# Nanobody binder to an actinobacterial laccase domain-containing protein

The target is a laccase domain-containing protein from Actinomycetota; the sequence used here may be one domain of a longer protein. The binder is a nanobody (VHH) of 125 residues. Both chains are numbered sequentially from their first residue, so antibody numbering schemes do not apply.

Target sequence: MGLSYPLGLARVVFTERSDGDFRGDQGLGVVDGLTPGMTWHTAHQVHGVGVASVDDLQGSGRAGEADALITTSAQRAVAVRTADCAPVALATPEGVVAVVHAGWQGLLAGVVAAAVDRLRLLGGTTVSAALGPCIHAGCYEFSPHDLDRVAARFGDSVRGTTTEGEPALDVPAAVRSALDAAGVTLVLDVDRCTACDVLEGRPRWFSHRARGDTGRMATVVWRP

Starting nanobody: QVQLVESGGGLVQAGGSLRLSCAASGRTFNIVSMGWFRQAPGKEREFVAAIKWSGGSTYYADSVKGRFTISRDNAKNTVYLQMNSLKPEDTAVYYCAAADFNFRSSGTLRVELYWGQGTQVTVSS

The predicted pose of the binder on its target:
């Protein structure tokens, strides 16, 4: 059972494998139990930079094609689904909240900046972030060519090494670099690798890279 | 689509003032907010100020609060940035931005950003 964490005026939940599979709409009951009486919203994620607003949507459901969701309204939960890609929750004292699906392609294309720019134009000046579970460098062998592209954008801090000594992408470092460039304070980092973290000898998270999992965690953000 | 044209940039002495304007044209009825960002050479673009289309609430970055004032003229679809007490560190290209709630054919309500071409502000010491 995932716990909610404060993020300014918002709440954030990072589900675990044991909380169920949120890949499709079948996870709605678990989200509903965590966000009772709220509408909840997801997106068809394409690893791009599209940002959707859910403020004018009726009822719960999928908000269409996007890799970030924003709401300015209370009692609306926004969620992204991941199995290795970084989920980033964003909140402001003004009550604007967002959630971002940040894989390496979306990060390189600027999905974090895209979400933060929009959040600021919608009235959020001071932005705080929470980073959920994602794949870490020790488990994320990465082509040297693509690693060079990410490092060109975010600096050499994204260069890591797997536990076997291979070139790796440090996804948390790329997220931190993107947030720092956008002037966003990271106030909560779950700091768990989706590929290798275990609980009582069993995988704690879904991981596409480690196990080919088709299941997904959800990161859910709302303002009460 | 929305088109944004900035004007009012230039060279000014430290302590001086400038007023930037940004006129929006095209399909402006879905705009929900407009604002200003700036980018100094070798730095990331940073937020400066925003004004909501409905209600007129204003928001400022800490670095400009008390010195800059954003306002708008609804009849002209224009936003203004009054910049007072200018400092050399305010030197940058200033970009107008508009946030648009664009309804896609798939039912998605996208938050689209439109950007102007930018106007140079240079503050000499």
């Amino acid at each position: 059972m995932g716990l909610s964490y404060p993020l300014g005026l918002a709440r954030v939940v990072f589900t675990e494998r044991s909380d169920g599979d949120f890949r499709g709409d079948q996870g709605l009951g678990v989200v509903d139990g965590l966000t009772p009486g709220m509408t909840w919203h997801t997106a068809h994620q394409v690893h791009g930079v599209g940002v959707a607003s859910v403020d004018d949507l009726q009822g719960s459901g999928r908000a269409g094609e996007a890799d970030a969701l924003i709401t300015t309204s209370a009692q609306r939960a926004v969620a992204v689904r991941t199995a290795d890609c970084a989920p980033v929750a964003l909140a402001t004292p003004e009550g604007v909240v967002a959630v971002v699906h940040a894989g390496w392609q979306g990060l390189l294309a600027g999905v974090v900046a895209a979400a933060v720019d929009r959040l600021r134009l919608l009235g959020g000046t001071t932005v705080s972030a929470a980073l959920g579970p994602c794949i870490h460098a020790g488990c994320y062998e990465f082509s040297p060519h693509d690693l060079d592209r990410v490092a060109a954008r975010f600096g050499d801090s994204v260069r890591g090494t797997t536990t076997e000594g291979e070139p790796a992408l440090d996804v948390p470092a790329a997220v931190r670099s993107a947030l720092d460039a956008a002037g966003v304070t990271l106030v909560l980092d779950v700091d768990r690798c989706t590929a290798c973290d275990v609980l009582e000898g069993r995988p704690r998270w879904f991981s596409h890279r480690a196990r080919g999992d088709t299941g997904r965690m959800a990161t859910v953000v709302w303002r009460p | 689509q929305v088109q944004l044209v900035e004007s009012g940039g230039g060279l000014v002495q430290a302590g001086g003032s400038l007023r930037l304007s940004c006129a929006a044209s095209g399909r402006t009825f879905n705009i929900v907010s407009m604002g200003w960002f700036r980018q100094a050479p070798g730095k990331e673009r940073e937020f400066v100020a925003a004004i909501k289309w409905s209600g007129g609430s204003t928001y400022y970055a800490d670095s400009v609060k008390g010195r800059f004032t954003i306002s708008r003229d609804n009849a002209k679809n224009t936003v203004y940035l009054q910049m007072n007490s200018l400092k050399p560190e305010d030197t940058a290209v200033y970009y107008c931005a508009a946030a648009d709630f664009n309804f896609r054919s798939s039912g998605t309500l996208r938050v689209e950003l439109y950007w102007g071409q930018g106007t140079q502000v240079t503050v000499s010491s």

The site on the target combines three kinds of surface. One helix region supplies Asp117, Arg118, Arg120, Leu121 and Leu122, a mix of charge and exposed leucine. A strand edge runs through Val51, Ala52 and Ser53. Loops add Asp56, Gly64, Glu65, Glu94, Gly123 and Thr125.

In the starting model, CDR3 of the nanobody lies along the strand: the backbones of binder Leu109 and Val111 pair with those of target Ser53 and Val51. CDR1, CDR2 and part of the framework cover the helix, with much of the contact centered on target Leu121.

All structures and effects described here come from computation on modelled interfaces; none has been measured at the bench. Each candidate is built on the incumbent, the best design so far, and replaces it only if its predicted affinity is higher.

## Phe29 to Asp

This candidate carries one substitution in CDR1, exchanging a large aromatic side chain for a small, negatively charged one. Predicted affinity is higher, and Asp29 is carried forward in the new incumbent.

Neither Phe29 nor Asp29 makes a steady contact with the target. The contacts therefore do not explain the gain, which should not be read as a new interaction with the site.

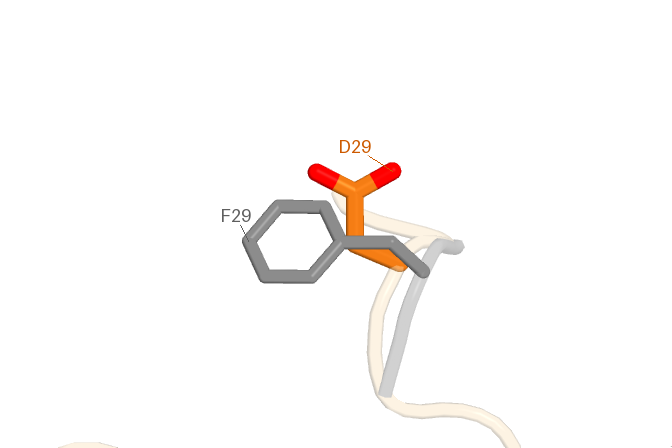
Close-up of Phe29 to Asp, with the old side chain in gray and the new one in orange; no target residue (blue) is close enough to be drawn. In every panel, a dashed line is a polar contact in that particular model; some don't hold up in repeat predictions, and the text doesn't count them.

## Phe103 to Tyr with Glu112 to Ala

Both substitutions are in CDR3. One adds a hydroxyl to an aromatic ring, and the other removes a negative charge. Predicted affinity is lower, so the incumbent stays.

Phe103 packs against target Asp56, and Tyr103 no longer holds that contact steadily. Residue 112 has only a slight contact with target Arg118, whether it is Glu or Ala. The lost packing at 103 may contribute, but the two changes are not separated.

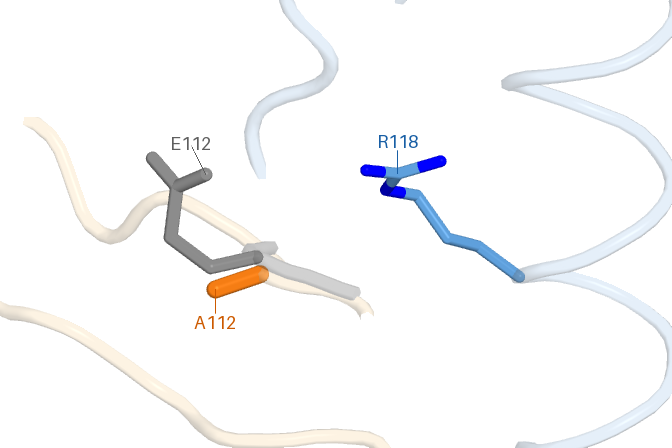
Close-up of Glu112 to Ala, with target Arg118 drawn.

## Ala50 to Leu

Ala50 is in CDR2, and this substitution gives it a longer, branched aliphatic side chain. Predicted affinity is much lower, and Ala50 is kept.

In the incumbent, Ala50 sits against target Leu121. The model with Leu50 is too uncertain for its contacts to be read. Leucine suits a greasy neighbor in principle, so the likelier problem is size: the space beside Leu121 may have no room for the extra carbons.

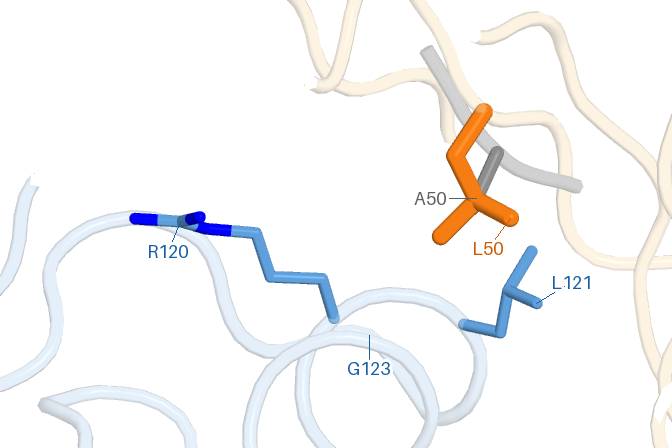
Close-up of Ala50 to Leu, with target Arg120, Leu121 and Gly123 drawn.

## Gly35 to Arg with Phe101 to Leu

Here a long, positively charged side chain replaces the bare glycine at the end of CDR1, while a CDR3 aromatic becomes a smaller aliphatic. Predicted affinity drops sharply, and neither substitution is retained.

Gly35 has a marginal contact with target Leu121, whereas Phe101 packs against target Ser53 and Leu122. The candidate has no reliable modelled placement, so its new contacts are unknown. Arginine's bulk is a plausible cause, but the loss of the Phe101 ring could matter too.

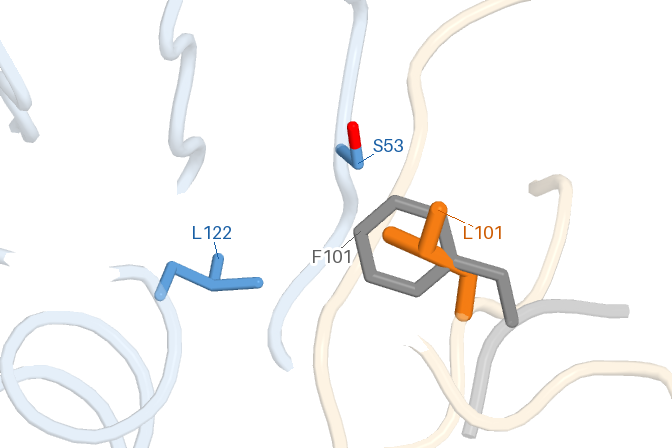
Close-up of Phe101 to Leu, laid onto the earlier design's pose, with target Ser53 and Leu122 drawn.

## Ser54 to Arg

This CDR2 substitution trades a small polar side chain for a long, positively charged one. Predicted affinity is essentially unchanged, and the incumbent keeps Ser54.

Neither residue makes a steady contact with the target. That fits the flat result: the added charge seems to find no partner on this surface.

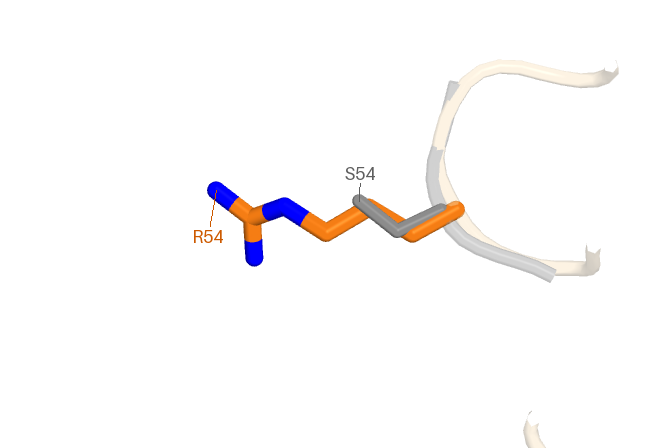
Close-up of Ser54 to Arg; no target residue is close enough to be drawn.

## Lys52 to Arg with Arg110 to Gly

The first substitution, in CDR2, keeps a positive charge. The second, in CDR3, removes an entire side chain. Predicted affinity is far lower, and both original residues stay.

Arg52 reproduces the contacts of Lys52: a side-chain hydrogen bond to the backbone of target Leu122, and packing against that residue. Arg110, by contrast, packs on target Gly50, hydrogen-bonds to the backbone of Glu65 and forms a salt bridge with Glu65. Gly110 has none of this and only grazes Val51 and Ala52. The missing side chain at 110 is the likelier source of the loss, although the pair was modelled together.

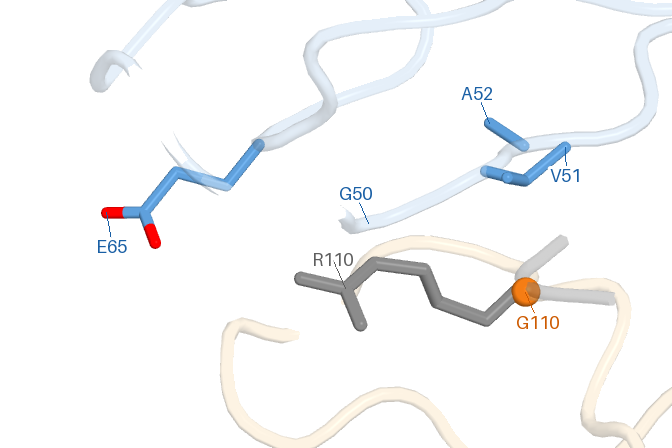
Close-up of Arg110 to Gly, with target Gly50, Val51, Ala52 and Glu65 drawn.

## Ser33 to Phe with Val111 to Thr

In CDR1, a small polar residue becomes a large aromatic; in CDR3, a valine becomes the similarly sized but more polar threonine. The result is a large fall in predicted affinity, and the incumbent stands.

Ser33 packs on target Leu121 and its side chain hydrogen-bonds to that residue's backbone. Val111 pairs backbone to backbone with Val51, packs on Ser53 and Arg118, and makes a further backbone hydrogen bond to Arg118. No dependable pose exists for the candidate. Phenylalanine cannot supply the hydroxyl of Ser33 and is much larger, which may be part of the cause, but the share due to Thr111 is unknown.

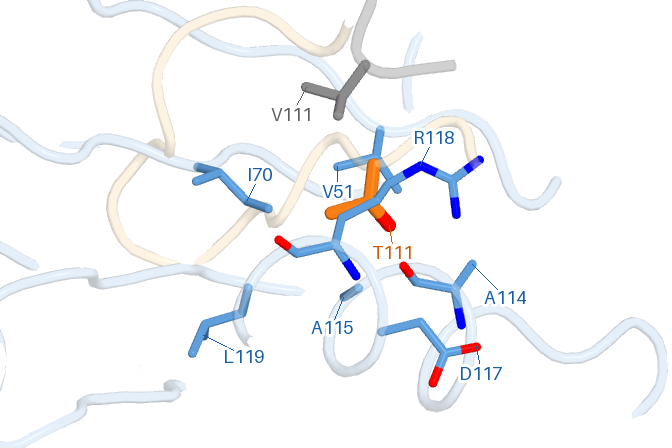
Close-up of Val111 to Thr, laid onto the earlier design's pose, with target Val51, Ile70, Ala114, Ala115, Asp117, Arg118 and Leu119 drawn.

## Ser33 to Gly

This candidate changes residue 33 alone, removing its side chain. Predicted affinity is lower, and Ser33 remains.

The hydrogen bond to the backbone of target Leu121 disappears, and Gly33 only just meets that leucine. Neighboring Val32 gains packing on target Leu122, but this does not make up the difference. The simplest inference is that the serine hydroxyl is useful here.

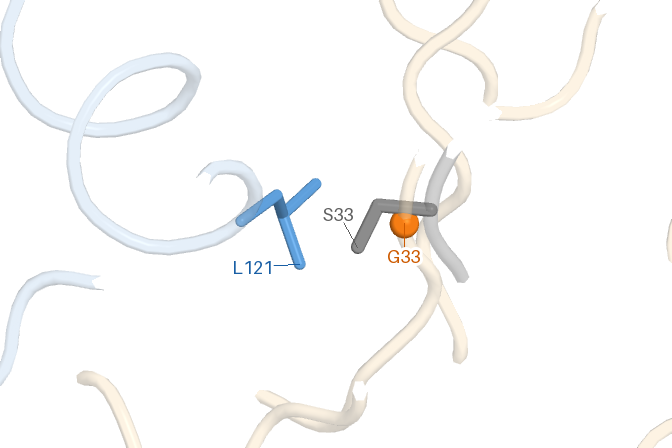
Close-up of Ser33 to Gly, with target Leu121 drawn.

## Ala99 to Gly

The substitution removes a single methyl group from CDR3. Predicted affinity is much lower, and Ala99 is kept.

Ala99 packs on target Leu121. With Gly99 the modelled pose is not trustworthy, so the replacement contacts cannot be described. Losing a small nonpolar group that faces a leucine is a reasonable partial explanation, though the size of the effect is more than that one contact readily accounts for.

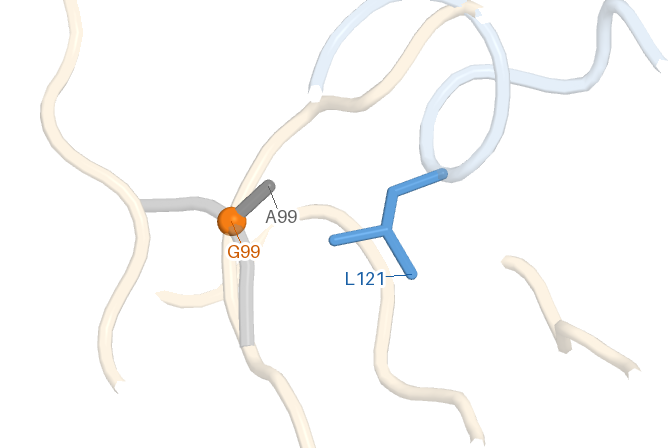
Close-up of Ala99 to Gly, laid onto the earlier design's pose, with target Leu121 drawn.

## Val32 to Pro

In CDR1, a branched aliphatic residue gives way to proline, whose ring restricts the backbone. Predicted affinity falls a long way, and the incumbent is unchanged.

Val32 touches target Leu122 only lightly, so the lost contact alone hardly explains the result. The candidate's pose is also unreliable. Proline may disturb the shape of the loop, but the contacts cannot confirm it.

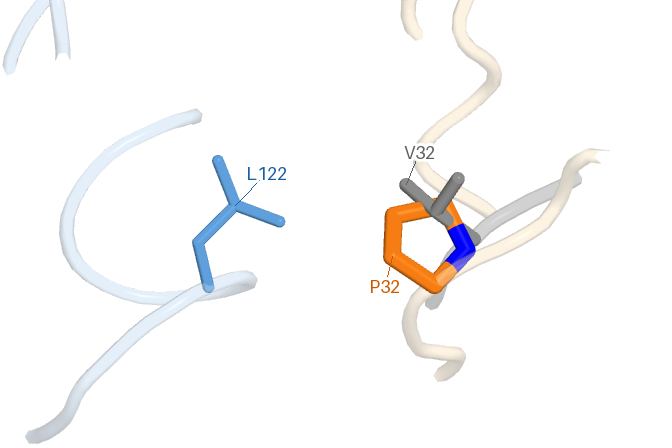
Close-up of Val32 to Pro, with target Leu122 drawn.

## Phe101 to Gly with Leu109 to Thr

Both substitutions are in CDR3, and both take away hydrophobic bulk. Predicted affinity is far lower, so Phe101 and Leu109 stay.

Phe101 packs on target Ser53 and Leu122; Gly101 holds no steady contact. Leu109 pairs through its backbone with Ser53 and packs on Asp56, while Thr109 makes only faint contacts with Ala52, Ser53, Leu57 and Ala63. The loss of nonpolar surface at both positions probably weakens the interface, with the individual shares unresolved.

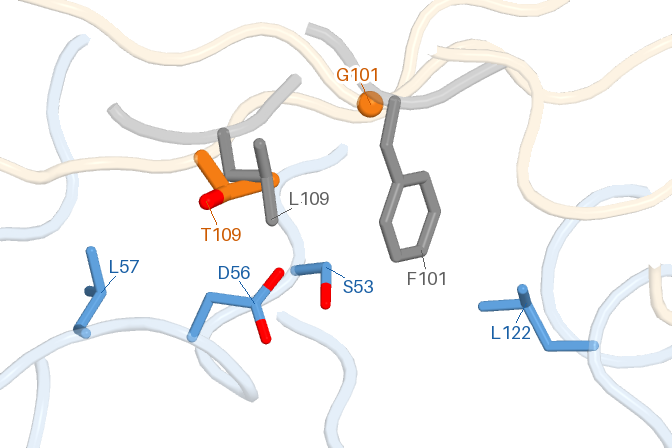
Close-up of Leu109 to Thr and Phe101 to Gly, with target Ser53, Asp56, Leu57 and Leu122 drawn.

## Gly35 to Glu

This candidate places a negatively charged side chain at residue 35, with no other change. Predicted affinity is much lower, and Gly35 is retained.

The glycine itself has little contact with target Leu121, and the Glu35 model gives no pose that can be relied on. Since this position also fared badly with arginine, in a paired candidate, bulk beside the leucine is a likelier problem than the sign of the charge.

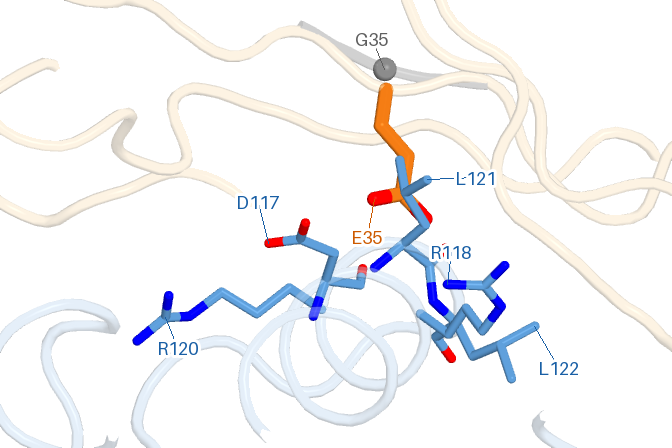
Close-up of Gly35 to Glu, laid onto the earlier design's pose, with target Asp117, Arg118, Arg120, Leu121 and Leu122 drawn.

## Ala99 to Val with Arg110 to Tyr

Two CDR3 substitutions come together: a slightly larger aliphatic at 99, and an aromatic with a hydroxyl in place of a charged chain at 110. Predicted affinity is far higher. Val99 and Tyr110 join Asp29 in the new incumbent.

Val99 keeps the packing on target Leu121 and adds Arg118. Tyr110 gives up the salt bridge with Glu65 and the packing on Gly50, but it keeps a side-chain hydrogen bond to the Glu65 backbone and packs on that residue. Nearby, Ala97 gains packing on Leu121, and Thr108 trades packing on Gly64 for a hydrogen bond to its backbone; Leu113 loses its contact with Leu121. Added nonpolar and aromatic surface may outweigh the lost charge pair, but the gain cannot be assigned to either substitution alone.

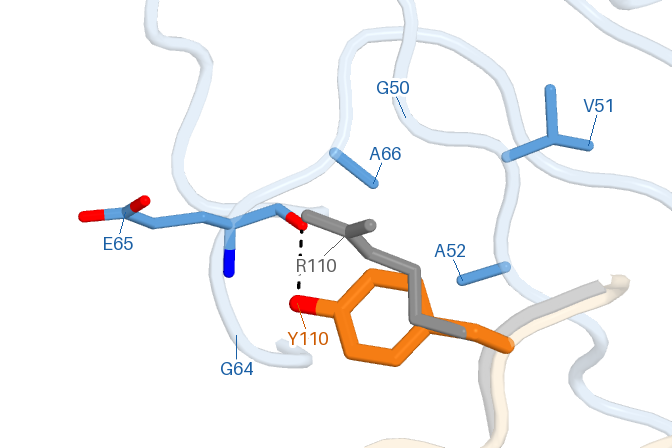
Close-up of Arg110 to Tyr, with target Gly50, Val51, Ala52, Gly64, Glu65 and Ala66 drawn.

## Phe103 to Leu with Val111 to Phe

In CDR3, one aromatic becomes aliphatic while a mid-sized aliphatic becomes aromatic. Predicted affinity is lower, and the incumbent keeps Phe103 and Val111.

Phe103 has only a weak contact with target Asp56, which Leu103 loses. Phe111 preserves the backbone hydrogen bonds to Val51 and Arg118 and newly packs on Ile70 and Leu122, but no longer packs on Val51. Meanwhile Val99 loses Arg118 and Phe101 loses Leu122. The larger ring may be displacing its neighbors, so new contacts come at the expense of old ones.

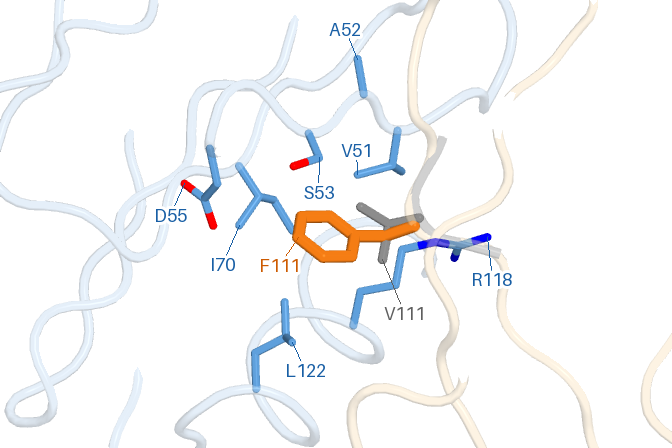
Close-up of Val111 to Phe, with target Val51, Ala52, Ser53, Asp55, Ile70, Arg118 and Leu122 drawn.

## Gly35 to Lys with Tyr59 to Trp

Residue 35 receives a long, positively charged chain, and a CDR2 tyrosine becomes the larger tryptophan. Predicted affinity is much lower, and neither substitution is adopted.

Tyr59 packs on target Glu94, Gly123 and Thr125, and Gly35 lies lightly against Leu121. The candidate's contacts cannot be read with confidence. Bulk at 35 is a likely contributor, in line with the glutamate result, which leaves the effect of Trp59 open.

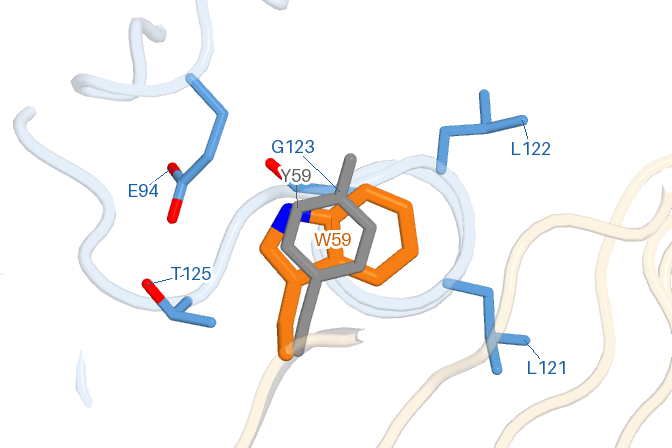
Close-up of Tyr59 to Trp, laid onto the earlier design's pose, with target Glu94, Leu121, Leu122, Gly123 and Thr125 drawn.

## The best design

The overall best is the incumbent carrying Phe29 to Asp, Ala99 to Val and Arg110 to Tyr. Its predicted affinity is far higher than that of the starting nanobody, and its interface is modelled with confidence.

Final nanobody: QVQLVESGGGLVQAGGSLRLSCAASGRTDNIVSMGWFRQAPGKEREFVAAIKWSGGSTYYADSVKGRFTISRDNAKNTVYLQMNSLKPEDTAVYYCAAVDFNFRSSGTLYVELYWGQGTQVTVSS

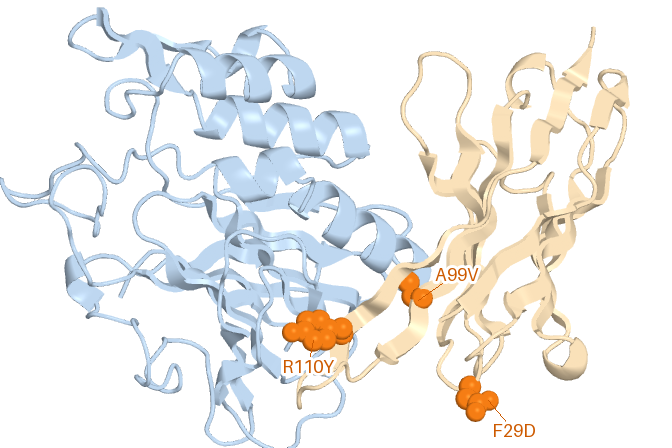
The whole final complex, with the target in pale blue, the binder in pale orange, and the side chains that differ from the start (Asp29, Val99 and Tyr110) as orange spheres.

## What this target wants from a binder

Around target Leu121, the predictions favor small, closely fitted residues. Binder Ala50 should stay small, since leucine is costly there. Gly35 is best left alone: glutamate by itself is strongly unfavorable, and arginine and lysine fail in paired candidates. Ser33 merits keeping for its side-chain hydrogen bond to the Leu121 backbone. At residue 99, glycine is too little, while valine belongs to the most improved pair; a modest aliphatic is the sensible choice.

Along the target strand, CDR3 residues 109 and 111 provide backbone pairing with Ser53 and Val51. Leucine and valine are the safest side chains there, though every alternative was tried alongside another change. Phe101 likewise appears worth keeping for its packing near Leu122. Near Glu65, residue 110 seems to need a side chain with reach and a polar group. Tyrosine serves well in its pair, which suggests that a salt bridge is not essential.

Lys52 and Tyr59 also contribute contacts, to Leu122 and to the Glu94 and Gly123 region, but their own importance remains untested in isolation. The predictions advise against proline at residue 32, and they show no benefit from a positive charge at residue 54. Asp29 is favorable for reasons the contacts do not reveal.